Student: Which surface of the target does this antibody Fv cover?

Tutor: The target is a YdhG-like domain-containing protein from a Gracilibacteria bacterium. The Fv covers its N-terminal tail, the first helix and the loop leading into the next, and reaches a neighbouring loop. All structures and outcomes here are computed predictions, not measurements.

Student: Here is the target sequence: MQTPQTIQDYISQFPQDIQIILENIKKLISETNPQLTQSINYGIPTFKHKGKNFVHFGAFKDHIGFFPGPKTIEKFKSDLQDFKISKGTIQFSLDKKIPYDLIQKIVDYKNKEEAK

And here is the starting Fv: VH: EVQLQESGPSLVKPSQTLSLTCSVTGDSNLFIPYSWIRKFPGNKLEYMGYIYQKDRTYYHPSLKSRISITRDTSKNQHYLQLSSVTTEDTATYYCANGGLFYWGEGTLVTVSA VL: DIVLTQSPATLSVTPGDSVSLSCRASQSVDNKLHWYQQKSHESPRLLIKYASTLNSGIPSRFSGSGSGTDFTLSINSVETEDFGMYFCQQQISNLRTFGGGTKLEIK

Modelled complex:
């Protein structure tokens, strides 16, 4: 099977330091809302809420891609000035410290919005 | 579906450099590591190393002075070079994805005078 | 290096027997322990991932257990197609390592 079936299978492919980053992001999202379900969509880790895509994330050429959606990105635009953003995507460079506190804020916000 | 296939010479003389190619076809992920593994005649497996991204490599400590793993992303290929081979390097060589869940068919390389 | 020690080295059985293969790690690998089958002239075939999760397409007579340092692969009612080599492999570190293997052969 060439396509990862689970987030765990996806993460296991990478070097240890990348696995740690991806596991931290996975843990952060899953602990925010136990009702989120896990899947692979578009070849990358995906969390869903009641069947709808909640966030995606994955490792790319030189960055972690985080996909909270364009509405959420617009809300956090002032906090994202130091990051590359495009079409619902935030890039976290692997050359820099991963901003877990910011990711947590984004996930918390989106979880609160999705509650209604 | 992803397929991995090893290619290269089946016979190499001692002191030469072993050079193998792994071709990745199908719906491949360019952003994952690719690994080389070998199986010795006594059925022992050795993880040789990986390449991740452009030039980020990890090599088994016992091979570090002789091994080079490189890649060409435009061809979706990665390469193994093992220098100064001896008969103890006779093995079946495999490429695999970073998770080691998907392996090529393997290629037997014999090192013999 | 994380050393994986497999025992026994060889296990001779009759089809229909049930068997257990042992893998012991020199330090904890949590659940990052996988089991492979390799028949002559074939690539390794993934059987069990993460110590106990049966890989897709693998018969249910295979199962895995354990965590940390002690792991077991069990084959319930061995079939003739099951003879071959069995390897454990850890993936908690960048240096992935394999056990020395257990040969399952017909008695």
């Amino acid at each position: 099977m060439q396509t990862p079936q689970t987030i765990q299978d996806y993460i296991s492919q990478f070097p240890q330091d990348i696995q740690i980053i991806l596991e931290n992001i996975k843990k952060l999202i899953s602990e925010t809302n136990p009702q989120l379900t896990q899947s692979i969509n578009y070849g990358i880790p995906t969390f869903k809420h009641k069947g709808k895509n909640f966030v995606h994330f994955g490792a790319f050429k030189d960055h972690i891609g985080f996909f909270p959606g364009p509405k959420t990105i617009e809300k956090f635009k002032s906090d994202l000035q130091d990051f590359k953003i495009s079409k619902g995507t935030i890039q976290f460079s692997l050359d820099k410290k991963i901003p877990y506190d910011l990711i947590q804020k984004i996930v918390d916000y989106k979880n609160k919005e999705e509650a209604k | 579906e992803v397929q991995l296939q090893e290619s290269g010479p089946s016979l190499v003389k001692p002191s030469q450099t072993l050079s193998l190619t792994c071709s990745v076809t199908g719906d491949s992920n360019l952003f994952i590591p690719y690994s080389w593994i070998r199986k010795f005649p006594g059925n022992k497996l050795e993880y040789m190393g990986y390449i991740y991204q452009k030039d980020r490599t990890y090599y088994h400590p016992s091979l570090k002075s002789r091994i080079s793993i490189t890649r060409d992303t435009s061809k979706n290929q990665h390469y193994l070079q093992l220098s100064s081979v001896t008969t103890e390097d006779t093995a079946t060589y495999y490429c695999a994805n970073g998770g080691l869940f998907y392996w090529g068919e393997g290629t037997l390389v014999t090192v013999s005078a | 290096d994380i050393v994986l020690t497999q025992s026994p080295a060889t296990l001779s059985v009759t089809p229909g027997d049930s068997v257990s293969l042992s893998c012991r790690a020199s330090q904890s690998v949590d659940n990052k322990l996988h089991w492979y089958q390799q028949k002559s002239h074939e690539s390794p075939r993934l059987l069990i991932k993460y110590a106990s999760t049966l890989n897709s397409g693998i018969p249910s007579r295979f199962s895995g257990s354990g965590s940390g340092t002690d792991f077991t692969l069990s084959i319930n009612s061995v079939e003739t197609e099951d003879f071959g080599m069995y390897f454990c492999q850890q993936q908690i570190s960048n240096l992935r390592t394999f056990g020395g293997g257990t040969k399952l052969e017909i008695k």

With each chain numbered sequentially, the first trial is light Ile92→Leu in CDR-L3. The isoleucine's backbone hydrogen-bonds to target Gln16. What happens?

Tutor: Predicted binding is about the same, so the starting design remains the current lead. Leucine only grazes Gln16 and the hydrogen bond disappears, apparently at little cost here.

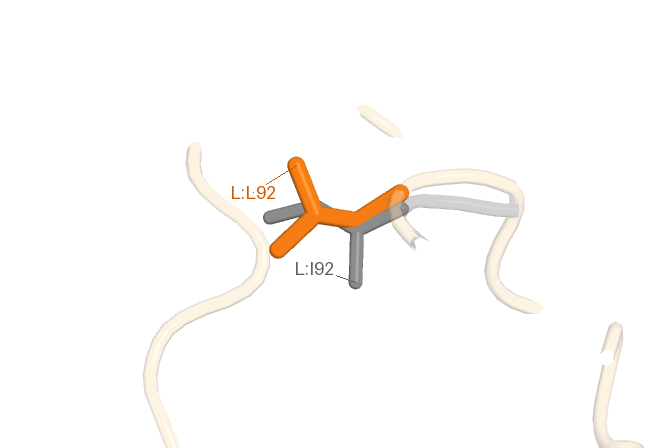
Light Ile92→Leu, with the old side chain gray and the new one orange; target residues, blue in close-ups, are too distant to appear. Throughout, dashed lines are the polar contacts of just the one model drawn; a bond that most other predictions lack is treated as absent in the text.

Student: Heavy Phe31 in CDR-H1 rests against target Phe60 and Lys61. What does Phe31→Glu do?

Tutor: It is predicted to weaken binding. Glutamate merely brushes target Phe14, Ala59 and Phe60, and heavy Tyr52 and Gln53 each lose a contact. A carboxylate probably cannot replace the ring's broad nonpolar surface, even with a lysine nearby.

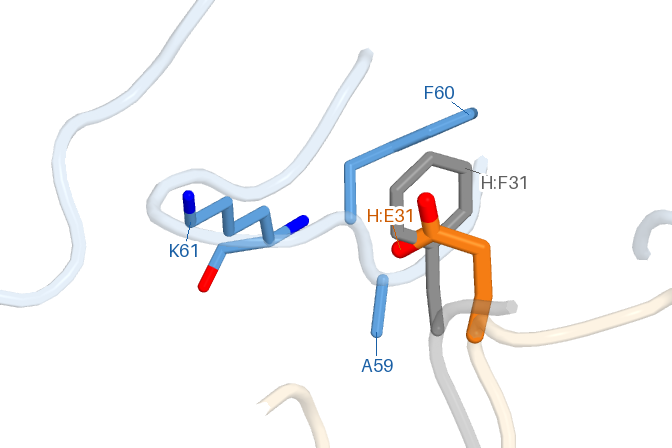
Heavy Phe31→Glu beside target Ala59, Phe60 and Lys61.

Student: And heavy Tyr102→Ile in CDR-H3, where the tyrosine lies against target Gln2?

Tutor: That mutation is predicted to be tolerated, with no real change, and is not kept. Isoleucine hardly reaches target Met1 and Gln2, suggesting that this contact with the tail contributes little.

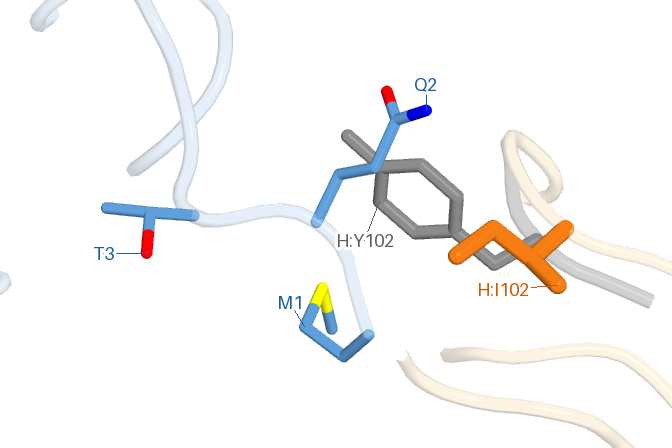
Heavy Tyr102→Ile with target Met1, Gln2 and Thr3.

Student: Light Asn94 in CDR-L3 hydrogen-bonds to the backbone of target Gln16. How does Asn94→Asp fare?

Tutor: Predicted binding is far stronger, and this becomes the current lead. Aspartate keeps the bond and also packs against Gln16, while heavy Phe101 eases off target Asp9. A charged carboxylate may accept a backbone hydrogen bond better than an amide does, though the contacts alone don't explain so large a gain.

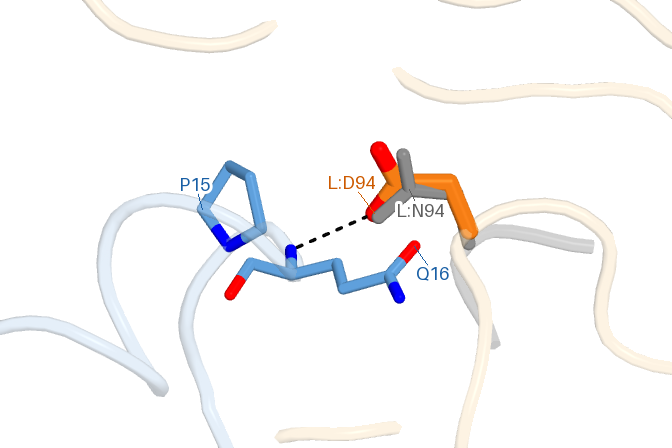
Light Asn94→Asp next to target Pro15 and Gln16.

Student: On that background comes heavy Tyr52→Trp in CDR-H2. The tyrosine touches target Phe14, Pro15 and Ile18.

Tutor: It comes out far behind in the prediction. Tryptophan retains those partners and adds target Ala59 and Leu94, but heavy Ile32 loses target Phe14 and heavy Pro33 loses target Pro15. The larger ring seems to disturb the packing of CDR-H1.

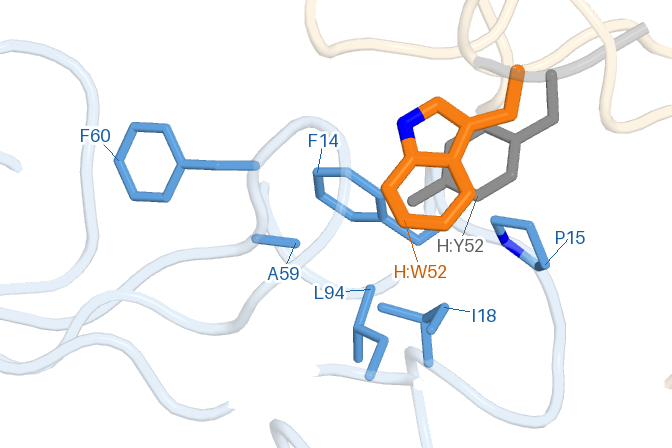
Heavy Tyr52→Trp among target Phe14, Pro15, Ile18, Ala59 and Leu94.

Student: Its neighbour, heavy Gln53, lies against target Lys61 and hydrogen-bonds to the backbone of Phe60 and Lys61. What about Gln53→Leu?

Tutor: Predicted affinity is lower. Leucine still touches Lys61, but its side chain cannot form hydrogen bonds, which likely leaves that stretch of target backbone short of a polar partner.

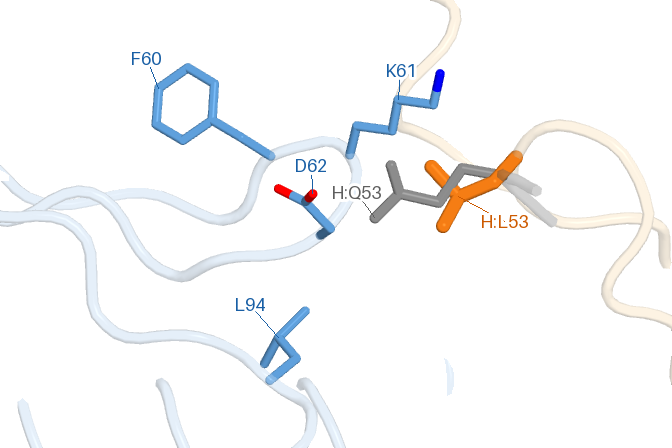
Heavy Gln53→Leu near target Phe60, Lys61, Asp62 and Leu94.

Student: Also in CDR-H2, heavy Tyr50 sits on target Pro15. What follows from Tyr50→Asn?

Tutor: Predicted binding is much weaker. Asparagine makes no lasting contact with the target, and heavy Ile32 and Pro33 lose their hold on target Phe14 and Pro15, respectively. Despite some new contacts elsewhere, a short polar side chain appears to leave the proline poorly covered.

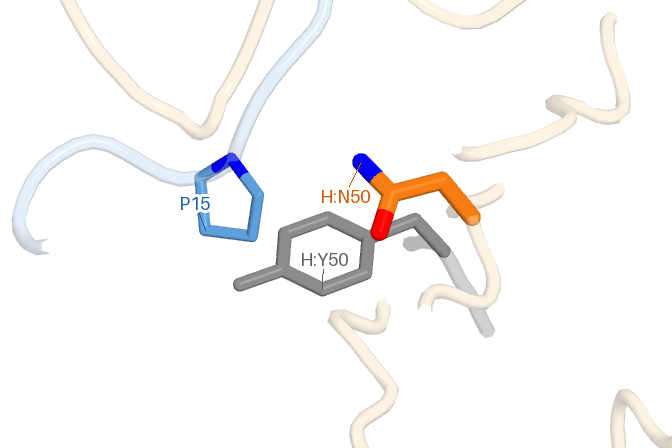
Heavy Tyr50→Asn with target Pro15.

Student: Heavy Pro33 in CDR-H1 meets target Gln13, Phe14 and Pro15. How does Pro33→Val compare?

Tutor: It comes out behind in the prediction. Valine keeps only Gln13, and heavy Phe31 comes away from target Phe60 and Lys61. Branching close to the backbone may shift the binder's loop.

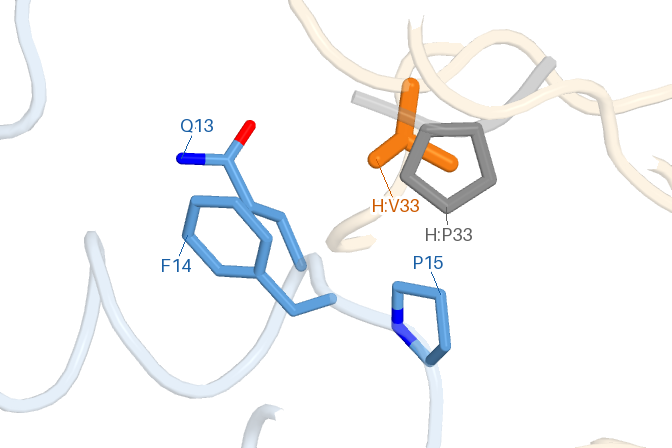
Heavy Pro33→Val alongside target Gln13, Phe14 and Pro15.

Student: In the current lead, heavy Phe101 in CDR-H3 only skims target Asp9 and Ser12. What does Phe101→His change?

Tutor: The mutation is predicted to be damaging. Histidine packs against Asp9, but light Tyr50 loses hydrogen bonds to Asp9 and Ser12. The phenylalanine may matter indirectly, by positioning that tyrosine.

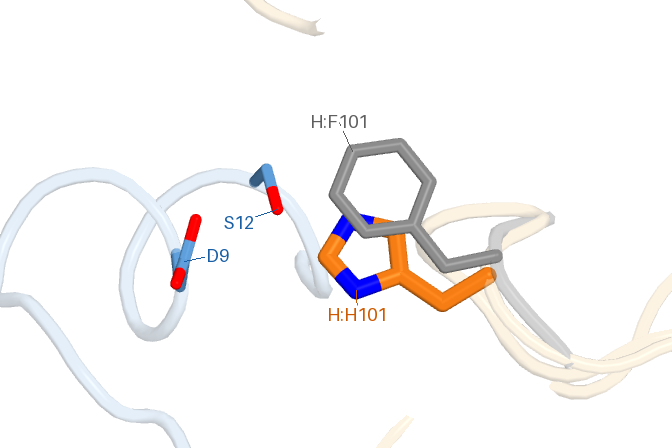
Heavy Phe101→His near target Asp9 and Ser12.

Student: Back at heavy Pro33, which touches target Gln13, Phe14 and Pro15, what about Pro33→Leu?

Tutor: Predicted affinity is essentially unchanged, and the current lead stays. Leucine covers Phe14 and Pro15, and its backbone hydrogen-bonds to that of Gln13. Gains and losses elsewhere seem to balance. Unlike valine, it preserves the nonpolar contacts at this position, which may explain the difference.

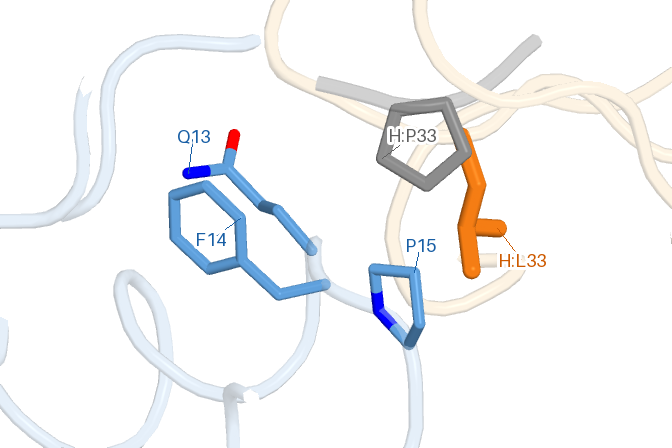
Heavy Pro33→Leu with target Gln13, Phe14 and Pro15.

Student: Light Ile92→Leu returns, now with light Asp94 present. The isoleucine's backbone still bonds to target Gln16. What is the result?

Tutor: This time predicted binding is weaker. Leucine again loses the bond and scarcely reaches Gln16, so the contacts don't explain the different outcome. A mutation's effect can depend on its neighbours.

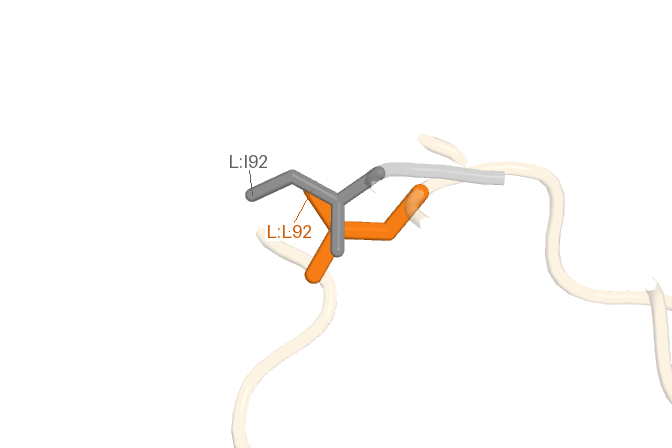
Light Ile92→Leu, with no target residue near enough to draw.

Student: What about heavy Tyr52→Leu, replacing the ring that meets target Phe14, Pro15 and Ile18?

Tutor: It is predicted to weaken binding greatly. Leucine reaches Phe14 and Pro15 but not Ile18. Heavy Ile32 and Pro33 lose the same contacts as with tryptophan, and heavy Gln53 loses its bond to target Phe60. With larger and smaller replacements both behind, tyrosine's particular shape seems to matter.

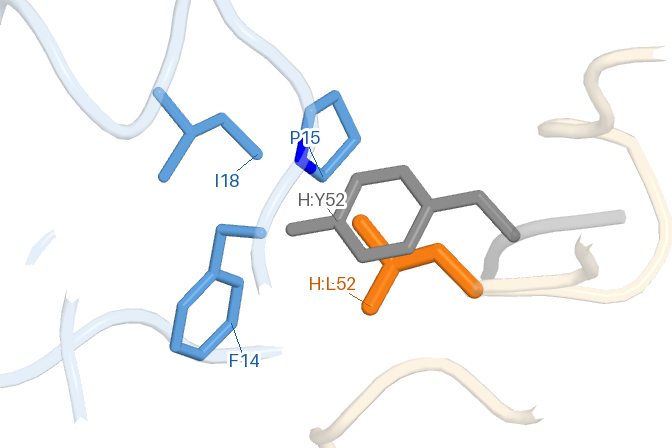
Heavy Tyr52→Leu beside target Phe14, Pro15 and Ile18.

Student: And heavy Phe101→Leu, where the ring has only glancing contact with target Asp9 and Ser12?

Tutor: Predicted affinity is far lower. Leucine has no stable target contact, and although light Lys49 now packs against Asp9, light Tyr50 loses the same two hydrogen bonds as with histidine. That repetition supports the idea of phenylalanine as a prop.

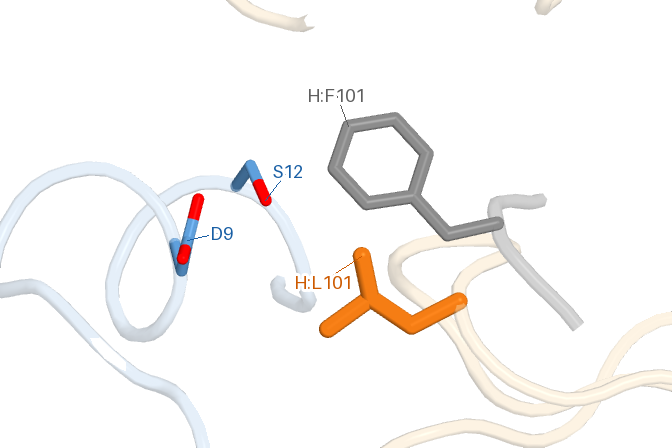
Heavy Phe101→Leu with target Asp9 and Ser12.

Student: Heavy Gly99 in CDR-H3 lies just within reach of target Ser12 and Gln13. How does Gly99→Tyr do?

Tutor: It is predicted to be severely damaging. Tyrosine packs against target Gln2, Asp9 and Gln13, and its backbone bonds to Ser12, so the contacts don't account for the loss. Perhaps the loop needs glycine's flexibility or small size.

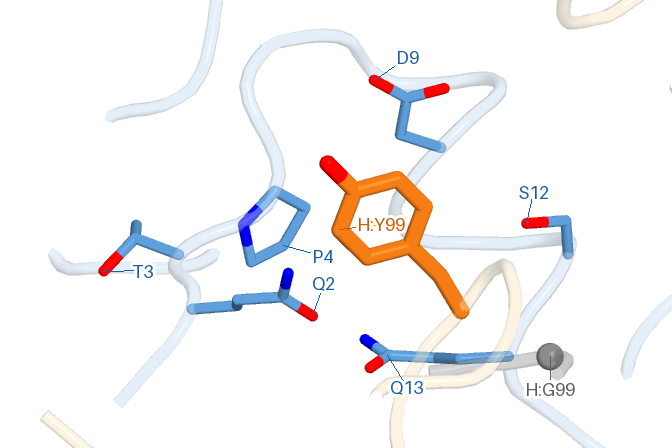
Heavy Gly99→Tyr among target Gln2, Asp9, Ser12 and Gln13.

Student: Light Asp94 touches target Gln16 and bonds to its backbone. What happens with Asp94→Trp?

Tutor: The design falls far behind in the prediction. Tryptophan finds no consistent target contact, and new contacts elsewhere don't compensate. The site probably suits a small hydrogen-bond acceptor, which both aspartate and asparagine provide.

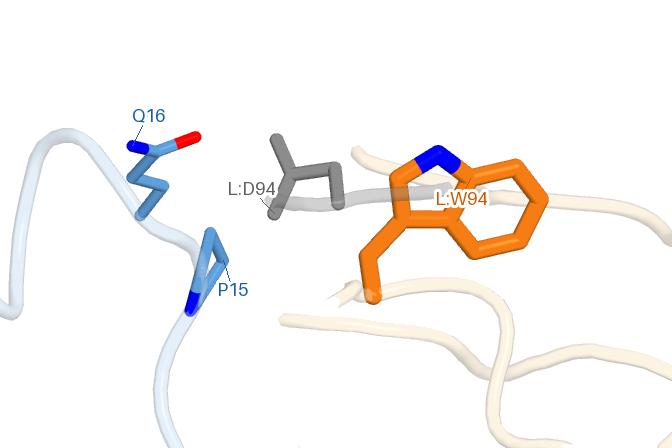
Light Asp94→Trp near target Pro15 and Gln16.

Student: Light Tyr50 in CDR-L2 packs against target Gln8 and Ser12, and hydrogen-bonds to the backbone of Gln8 and Asp9 and the side chains of Asp9 and Ser12. What about Tyr50→Ala?

Tutor: Predicted binding is weaker. Alanine retains only the packing against Gln8. Heavy Phe101 and light Lys32 gain contacts, but these apparently cannot replace the tyrosine's polar network along the helix.

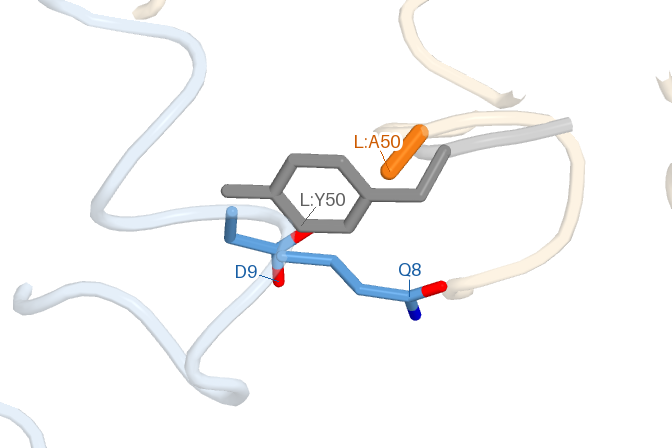
Light Tyr50→Ala with target Gln8 and Asp9, the old binder laid onto the new pose.

Student: On the heavy chain, Tyr50 still rests on target Pro15. How does Tyr50→Met fare?

Tutor: It is predicted to strengthen binding and becomes the current lead. Methionine keeps the Pro15 contact that asparagine loses. Heavy Gln53 gains packing against target Phe14, Ala59 and Leu94, while heavy Val2, Ile32 and Pro33 each give up a contact. A flexible nonpolar chain may cover the proline while letting CDR-H2 settle closer.

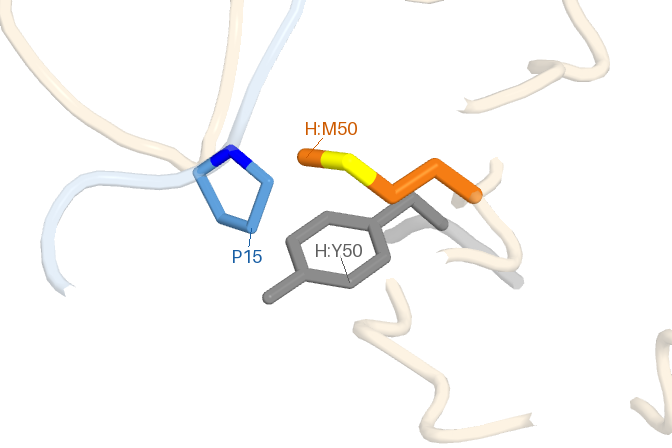
Heavy Tyr50→Met beside target Pro15.

Student: Which design is best overall?

Tutor: The one carrying light Asn94→Asp/heavy Tyr50→Met. Its predicted binding is far stronger than the starting design's, and its interface is modelled with confidence.

Its sequence is: VH: EVQLQESGPSLVKPSQTLSLTCSVTGDSNLFIPYSWIRKFPGNKLEYMGMIYQKDRTYYHPSLKSRISITRDTSKNQHYLQLSSVTTEDTATYYCANGGLFYWGEGTLVTVSA VL: DIVLTQSPATLSVTPGDSVSLSCRASQSVDNKLHWYQQKSHESPRLLIKYASTLNSGIPSRFSGSGSGTDFTLSINSVETEDFGMYFCQQQISDLRTFGGGTKLEIK

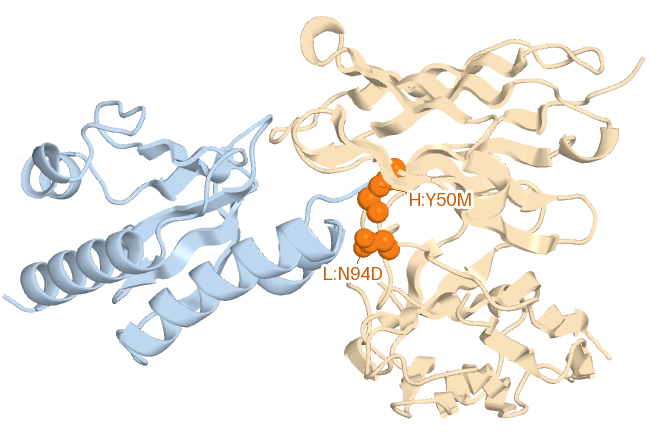
The final complex, with the target pale blue, the binder pale orange and the side chains of light Asp94 and heavy Met50 as orange spheres.

Student: So what does this target want from a binder?

Tutor: The predictions favor nonpolar cover over target Phe14, Pro15 and Ile18, with hydrogen bonds around it. The cover comes from methionine at heavy 50, tyrosine at heavy 52 and proline or leucine at heavy 33, while heavy Phe31 lies over target Phe60 and Lys61.

For the hydrogen bonds, they favor a small acceptor at light 94, preferably aspartate, facing the backbone of target Gln16, and heavy Gln53 facing the backbone of target Phe60. Light Tyr50 engages target Gln8, Asp9 and Ser12, probably supported by heavy Phe101. Light Ile92 is best retained alongside Asp94.

They argue against large rings at heavy 99 and light 94, resizing heavy Tyr52, valine at heavy 33, small polar or charged replacements for the nonpolar cover, and stripping polar groups from the hydrogen-bonding positions. Extra contacts alone do not ensure higher predicted affinity, especially when neighbouring residues lose theirs.